Shaping a nanobody against an MSP domain

The target was an MSP domain-containing protein from Heligmosomoides polygyrus.

Target sequence: MPFKIEPAEVTLPAAGGQSTHQLQNNTDKKMMFKVKSSNNDEYRVKPVFGFIEPTGNASIEVIRLNGAPCNDRLVVQFAPAPSDATDAKEAFGKVEEPMAMFTINLTAT

Starting nanobody, numbered sequentially along the chain: QVQLQESGGGLVQAGGSLTLSCAVSGLDSNVQGIGWFRQAPGKEREFVAAILRSDGGLYYTDSVKGRFTISRDNAKNTVFLQMNSLKPEDTAVYYCAAWGNVYDSDGKQPRLRKYWGQGTQVTVSS

Folding the sequences together gives this model.
Amino acid sequence: MPFKIEPAEVTLPAAGGQSTHQLQNNTDKKMMFKVKSSNNDEYRVKPVFGFIEPTGNASIEVIRLNGAPCNDRLVVQFAPAPSDATDAKEAFGKVEEPMAMFTINLTAT
Amino acid sequence: QVQLQESGGGLVQAGGSLTLSCAVSGLDSNVQGIGWFRQAPGKEREFVAAILRSDGGLYYTDSVKGRFTISRDNAKNTVFLQMNSLKPEDTAVYYCAAWGNVYDSDGKQPRLRKYWGQGTQVTVSS
């Protein structure tokens, strides 16, 4: 698998909580990622853009705010990083199609 | 289209009780939850209580657990909030709400949609 997210699902208290997810780059190329949330009212993600070195990992933190329970999703997109890129948000602005997309399932109880 | 109409707000003394009602119509299949939020003066709107449509599960914010009970009359599409042991800090505008994730544009990622009623004032005097 060229990319892996671990864990790819989480259950957090509706009142609030936090989880950490590892984004694994199992390729020999520098990659960049972008995270989108279906629910920006109750979830915050840090960071939402970043780079991952060849064969490396990056961490994202998912922060649940107190709010209504719902089944929600994060979508993580991966794309090759341009060799001269220093800002993943700017570099992602030039991407027409990501190389891969993964879902993190979010449940609140 | 989803419509939510609250009723039952008013003035009540601390320690007292009040029942809010919400008439619900026009729910689509994307709605996952129905319930109540509140907004105190100078504060952001906060979640209070919910019923999930999938299994009828009941959820409450910590500050109201044991005091508030959410319930539903399925035949009439009415949602109730029974508020007991009221405190001055429960003073707020209470909103009926419905929410769920909706696929709209290209279908790649759902997006949360929330629907709101007009709100009903609850004032708890000390």

All structures and binding effects described here came from computation rather than measurement.

The first variant changed the binder's Trp99 to Tyr and Leu112 to Phe, both in CDR3, and this decreased its predicted affinity. Trp99 had rested against the target's Ala68 and Cys70 and hydrogen-bonded to the backbone of Pro69. Leu112 had lain against the target's Asn39 and Asp41, with a backbone-to-backbone hydrogen bond to Ser38. The variant could not be placed reliably on the target, so its new contacts were unknown.

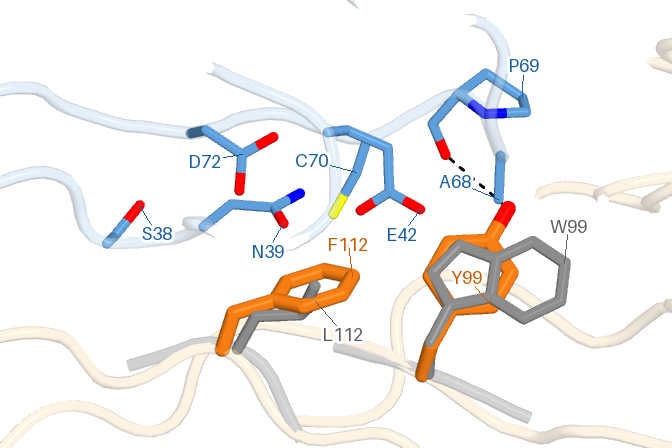
Leu112 to Phe and Trp99 to Tyr are shown near the target's Ser38, Asn39, Ala68 and Pro69, with old side chains gray, new ones orange and target residues blue. In every panel, a dashed line is a polar contact in that particular model; some don't hold up in repeat predictions, and the text doesn't count them.

Scoring of Tyr59 to Phe, in CDR2, together with Leu112 to Phe placed the variant far below the running best in predicted binding. The binder's Tyr59 had packed against the target's Pro69 and Thr109. Phe keeps that ring and drops only the hydroxyl, while at 112 it adds bulk. No dependable pose emerged to show which mattered.

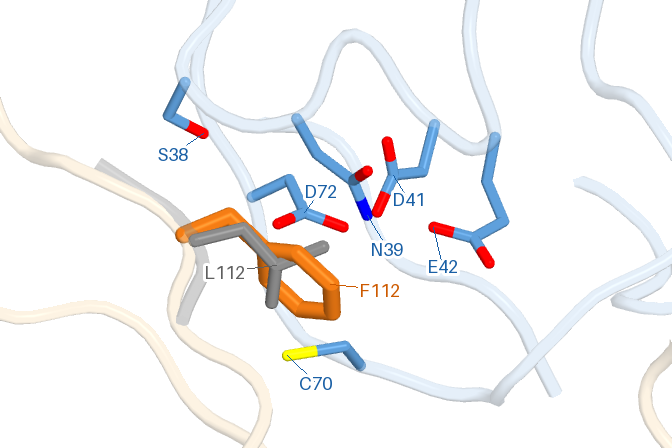
Leu112 to Phe is shown with the target's Ser38, Asn39, Asp41 and Glu42.

With Gln109 to Ala and Leu112 to Ser, the binder seemed, in prediction, to bind less strongly than the running best. Its Gln109, in CDR3, had hydrogen-bonded to the backbone of the target's Lys36 and leaned on Lys36 and Val75. Both replacements were shorter and may have given up contact surface, although the binding geometry was uncertain.

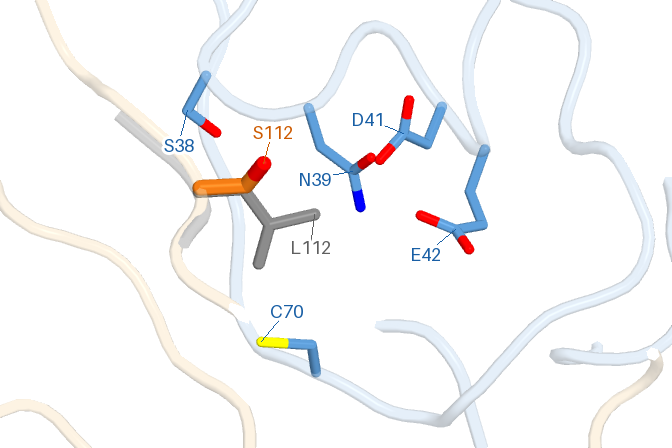
Leu112 to Ser is shown with the target's Ser38, Asn39 and Asp41.

When Lys108 to Arg and Leu112 to Phe were assessed, the binder was predicted to underperform the running best badly, with no settled pose. Its Lys108, in CDR3, had only grazed the target's Glu97 and Met101, and Arg preserves the charge. Phe112 had now accompanied three different mutations in weaker variants, which cast suspicion on it without isolating it.

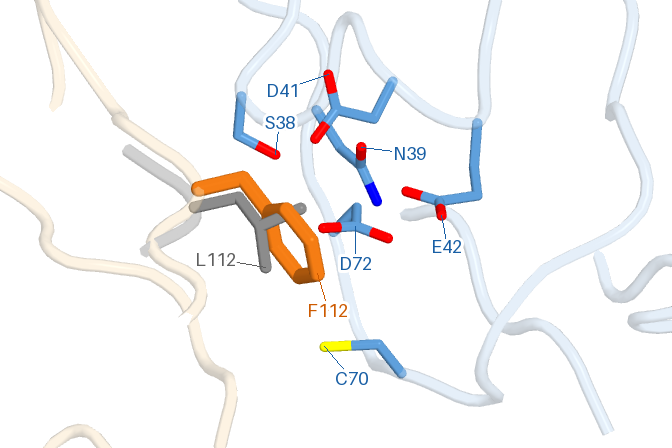
Leu112 to Phe is shown among the target's Ser38, Asn39, Asp41 and Asp72.

Changing the binder's Gln109 to Asp and Leu112 to Val sharply decreased its predicted affinity. Asp is shorter than Gln and cannot donate a side-chain hydrogen bond to a backbone carbonyl, while Val has less reach than Leu. The old contacts with the target's Lys36 and Asn39 may have suffered, but no reliable structure was obtained.

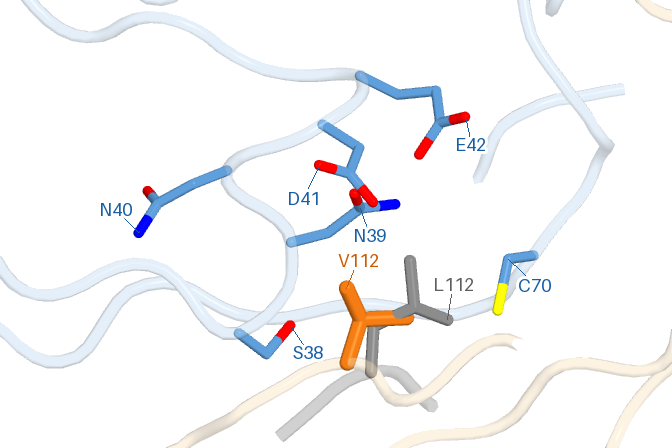
Leu112 to Val is shown with the target's stretch from Ser38 to Glu42.

Scoring of Arg111 to Val, in CDR3, placed the variant about level with the running best in predicted binding. Both side chains merely brushed the target's Ser38. Since a long, charged residue could give way to a small, nonpolar one, this position probably contributed little directly. The starting design remained the running best.

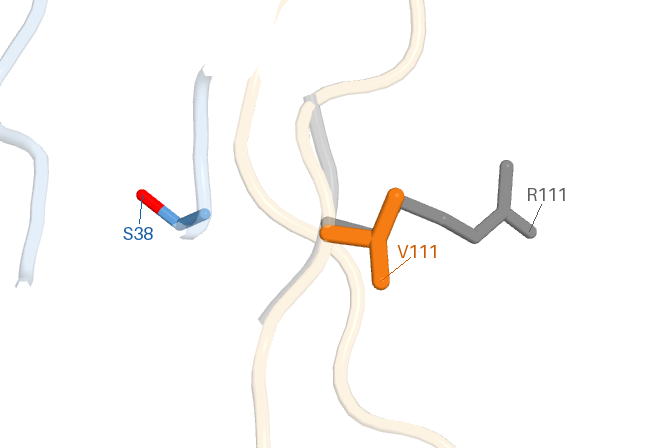
Arg111 to Val is shown beside the target's Ser38.

The variant with Gly100 to Ser and Tyr103 to Glu, both in CDR3, was predicted to bind far less strongly than the running best. Gly100 had scarcely met the target's Cys70, and Tyr103 had hydrogen-bonded to the target's Arg73. Glu might in principle pair with that arginine, but no trustworthy pose supported this. Losing the ring or glycine's backbone freedom could have been costly.

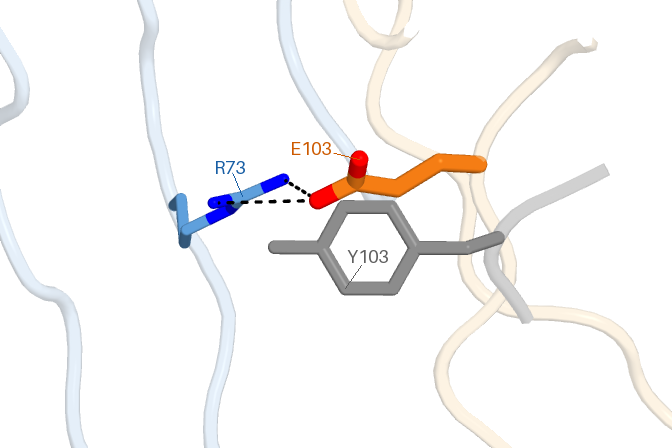
Tyr103 to Glu is shown beside the target's Arg73.

Assessed with Tyr59 to Phe and Leu112 to Val, the binder was predicted to fall well short of the running best. The fate of its contacts with the target's Pro69 and Asn39 was unclear, as the pose was unresolved. Each mutation had already appeared in another weak pair, and neither was tested alone.

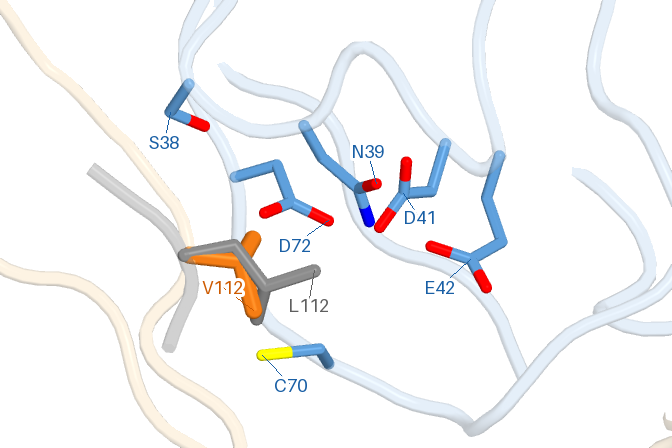
Leu112 to Val is shown with the target's Ser38, Asn39, Glu42 and Asp72.

Changing the binder's Asn101 to Leu and Leu112 to Gln, both in CDR3, increased its predicted affinity. Asn101 had hydrogen-bonded to the target's Ser38, Asp72 and Asn71 backbone, whereas Leu101 packed against Asp72 and Arg73. Gln112 kept the backbone bond to the target's Ser38 and added hydrogen bonds to Asp72 and the Asn71 backbone. The binder's Gln32 and Trp99 lost their packing on the target's Cys70.

In effect, position 112 took over polar partners that 101 had released. Gln has the reach and the amide for this, a combination that Leu, Phe, Ser and Val lack. That was a plausible explanation, though the credit belonged to the pair, and both mutations were carried forward.

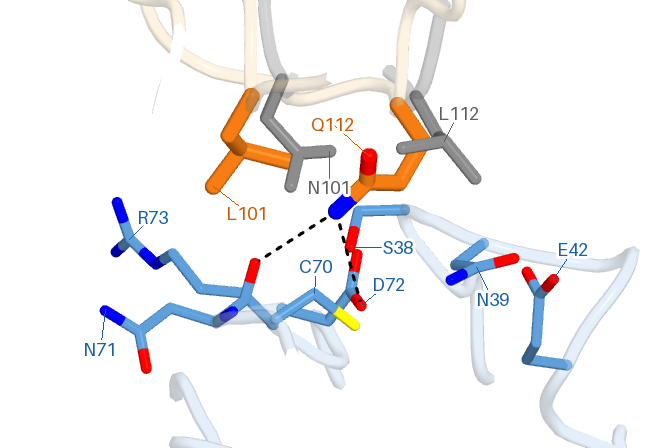
Leu112 to Gln and Asn101 to Leu are shown with the target's Ser38, Asn71, Asp72 and Arg73.

Scoring of Tyr59 to Pro with Leu101 to Gly placed the variant below the running best in predicted binding. Pro59 still met the target's Pro69 but no longer its Thr109, and Gly101 made no lasting contact. The binder's Val102 gained packing on the target's Ser38 and Arg73, and its Lys108 formed a salt bridge with Glu97. These gains apparently did not offset the smaller side chains and further losses at the binder's Ala50, Tyr103 and Gln112.

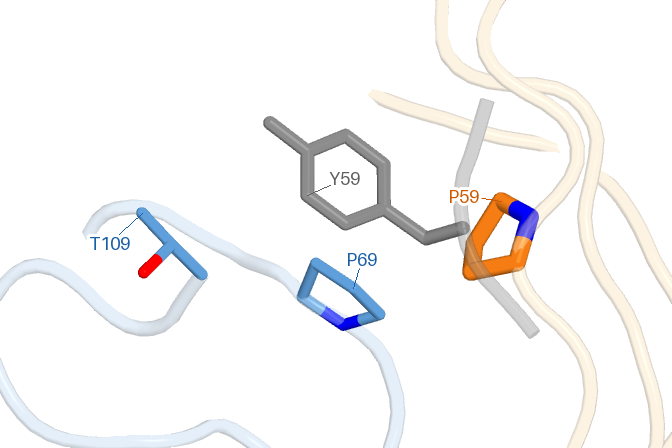
Tyr59 to Pro is shown with the target's Pro69 and Thr109.

With Trp99 to Phe and Tyr103 to Asp, the binder was expected to bind much less strongly than the running best. Phe lacks the ring NH that probably let Trp99 bond to the backbone of the target's Pro69, and Asp removed the ring that had lain against the target's Arg73. Without a credible pose, the two effects could not be separated.

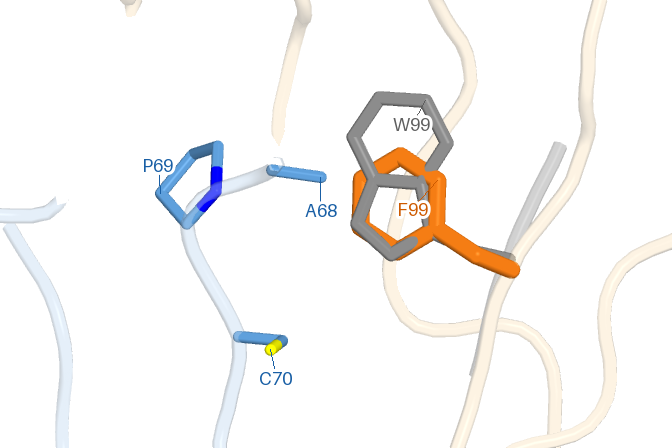
Trp99 to Phe is shown with the target's Ala68, Pro69 and Cys70.

When Gln32 to Glu, in CDR1, was assessed, the binder was predicted to outperform the running best. Glu32 kept the packing and backbone hydrogen bond at the target's Asn71, added a bond to its side chain, and restored contact with Cys70. A carboxylate accepts hydrogen bonds well, which may have suited the asparagine. Elsewhere, the binder's Pro110 gained contact with the target's Val75, and its Tyr103 lost the bond to Arg73. Glu32 was carried forward.

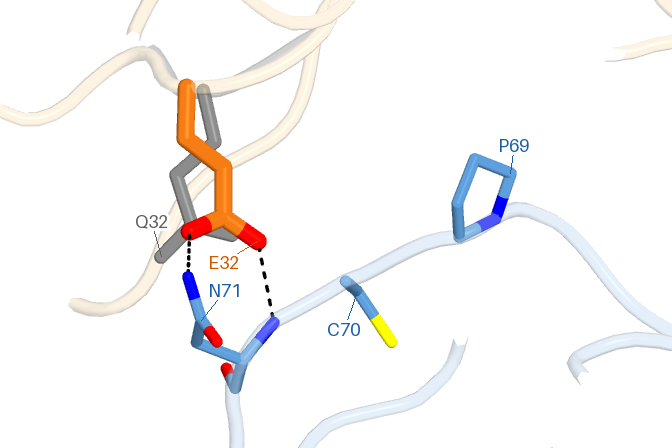
Gln32 to Glu is shown with the target's Pro69, Cys70 and Asn71.

On its own, the Leu101 to Arg change greatly decreased the binder's predicted affinity and left its pose uncertain. Leu101 had fitted against the target's Asp72 and Arg73. Although Arg could pair with an aspartate, it probably brought too much length, along with a positive charge beside the target's own arginine.

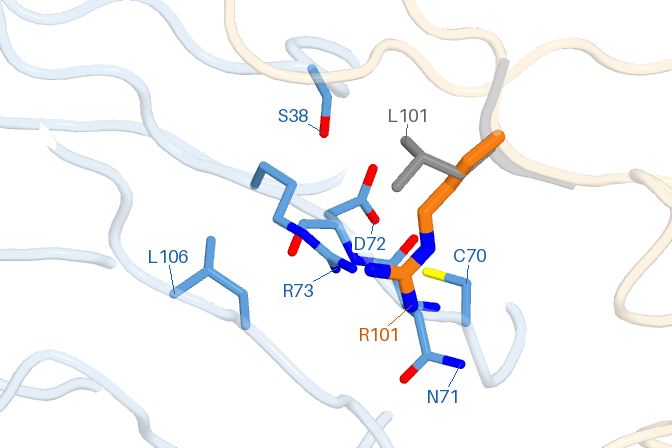
Leu101 to Arg, laid onto the earlier design's pose, is shown with the target's Ser38, Asn71, Asp72 and Arg73.

Scoring of Trp99 to Asp with Lys114 to Leu, both in CDR3, placed the variant far below the running best in predicted binding. No firm pose was found, but the chemistry suggested two costs. Asp offered little surface to the target's Ala68, and Leu could not maintain the salt bridge from Lys114 to the target's Glu42.

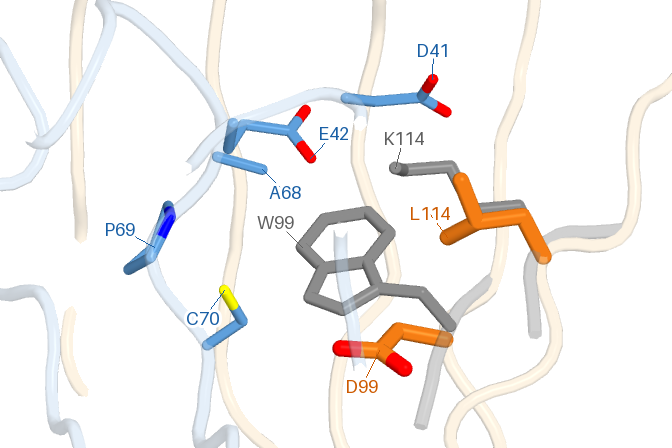
Trp99 to Asp and Lys114 to Leu, laid onto the earlier design's pose, are shown with the target's Asp41, Glu42, Ala68 and Pro69.

The variant with Glu32 to Gln and Leu101 to Phe seemed, by computation, to bind far less strongly than the running best, and had no reliable pose. The reversion presumably gave up the extra bond to the target's Asn71. However, Gln32 had supported a well-defined complex alongside Leu101, so the lost pose pointed to Phe101, perhaps too bulky beside the target's Asp72 and Arg73.

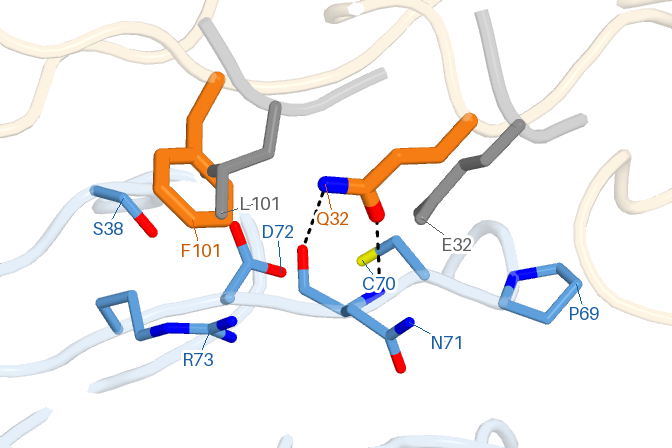
Leu101 to Phe and Glu32 to Gln are shown with the target's Cys70, Asn71, Asp72 and Arg73.

Assessed with Glu32 to Asn and Arg111 to Thr, the binder was predicted to outperform the running best. Asn32 only skimmed the target's Asn71, giving up the hydrogen bonds of Glu32, and Thr111 touched the target's Ser38 as lightly as Arg had. Packing on the target's Val75 passed from the binder's Pro110 to its Gln109. These contacts did not explain the gain. Both mutations were carried forward.

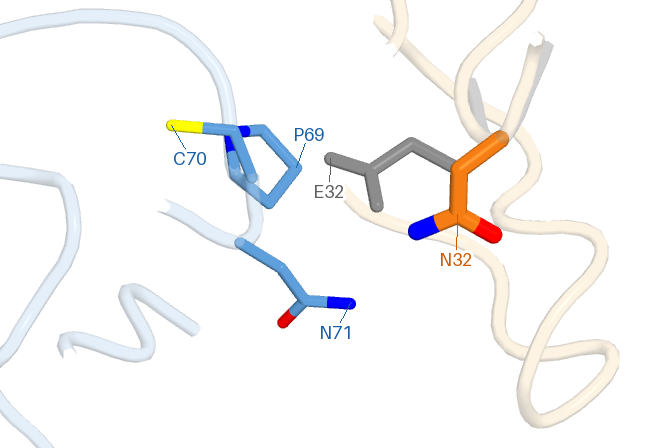
Glu32 to Asn is shown with the target's Pro69, Cys70 and Asn71.

The Ser29 to Pro change, in CDR1, left the binder's predicted affinity essentially unaltered. Neither residue made a persistent contact with the target, and the loop apparently tolerated proline's rigid backbone. The running best kept Ser29.

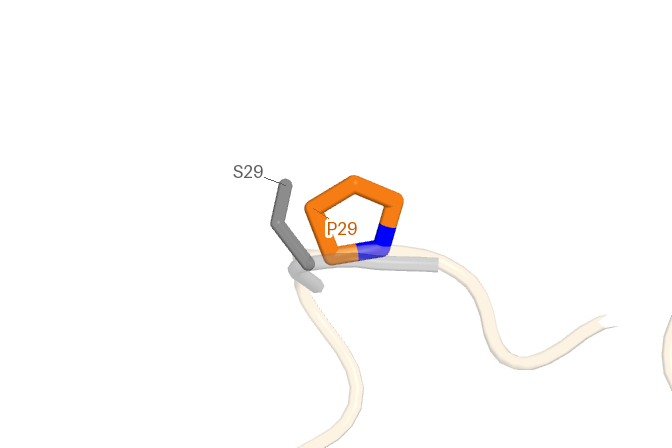
Ser29 to Pro is shown with no target residue close enough to be drawn.

Scoring of Asn32 to Glu with Pro110 to Tyr, the latter in CDR3, placed the variant below the running best in predicted binding. Glu32 recovered its bonds to the target's Asn71, but Tyr110 kept only the Arg73 contact of Pro110 and lost Ser38. The binder's Lys108 and Gln109 also came away from the target's Met101 and Val75. Replacing proline may have reshaped the loop, although the reversion at 32 could also have contributed.

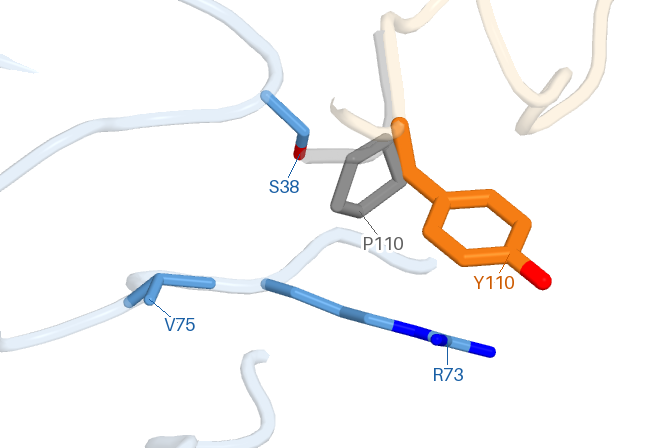
Pro110 to Tyr is shown with the target's Ser38, Arg73 and Val75.

The best design overall carried Gln32 to Asn, Asn101 to Leu, Arg111 to Thr and Leu112 to Gln. It was predicted to bind far better than the start, with a confidently modelled interface.

Final sequence: QVQLQESGGGLVQAGGSLTLSCAVSGLDSNVNGIGWFRQAPGKEREFVAAILRSDGGLYYTDSVKGRFTISRDNAKNTVFLQMNSLKPEDTAVYYCAAWGLVYDSDGKQPTQRKYWGQGTQVTVSS

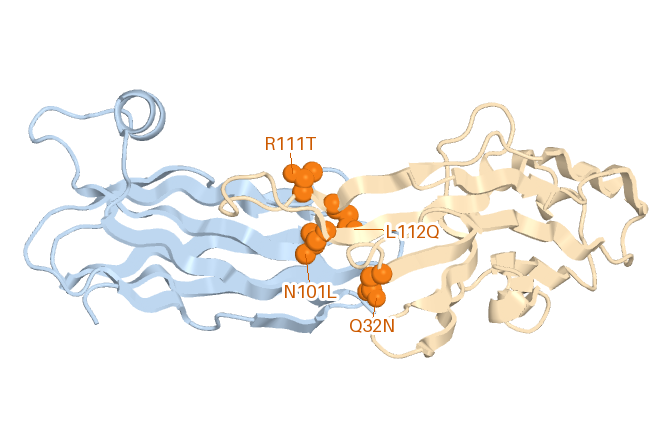
The whole final complex is shown with the target pale blue, the binder pale orange and the side chains that differ from the start as orange spheres.

For this target, the predictions favored covering its Gly67 to Pro69 loop with aromatic and nonpolar side chains: the binder's framework Phe37 and Phe47, its CDR2 Ala50, Leu52 and Tyr59, and Trp99, which also bonded to the backbone. In CDR3 they favored a medium-sized nonpolar Leu101 against the target's Asn71 to Arg73, paired with a long, polar Gln112 bonding to Ser38, Asn71 and Asp72. The binder's Lys108, Gln109 and Pro110 supplied packing on the target's Met101, Lys36, Val75, Ser38 and Arg73, and a positive Lys114 met the target's acidic Asp41 and Glu42.

The predictions argued most directly against large side chains at binder position 101. They also disfavored Gly there, Phe, Val or Ser at 112, acids at 103, and replacing Tyr59, Trp99, Gln109, Pro110 or Lys114, though that evidence came from paired mutations. Positions 29 and 111 appeared tolerant, and position 32 showed that more hydrogen bonds did not always mean stronger predicted binding.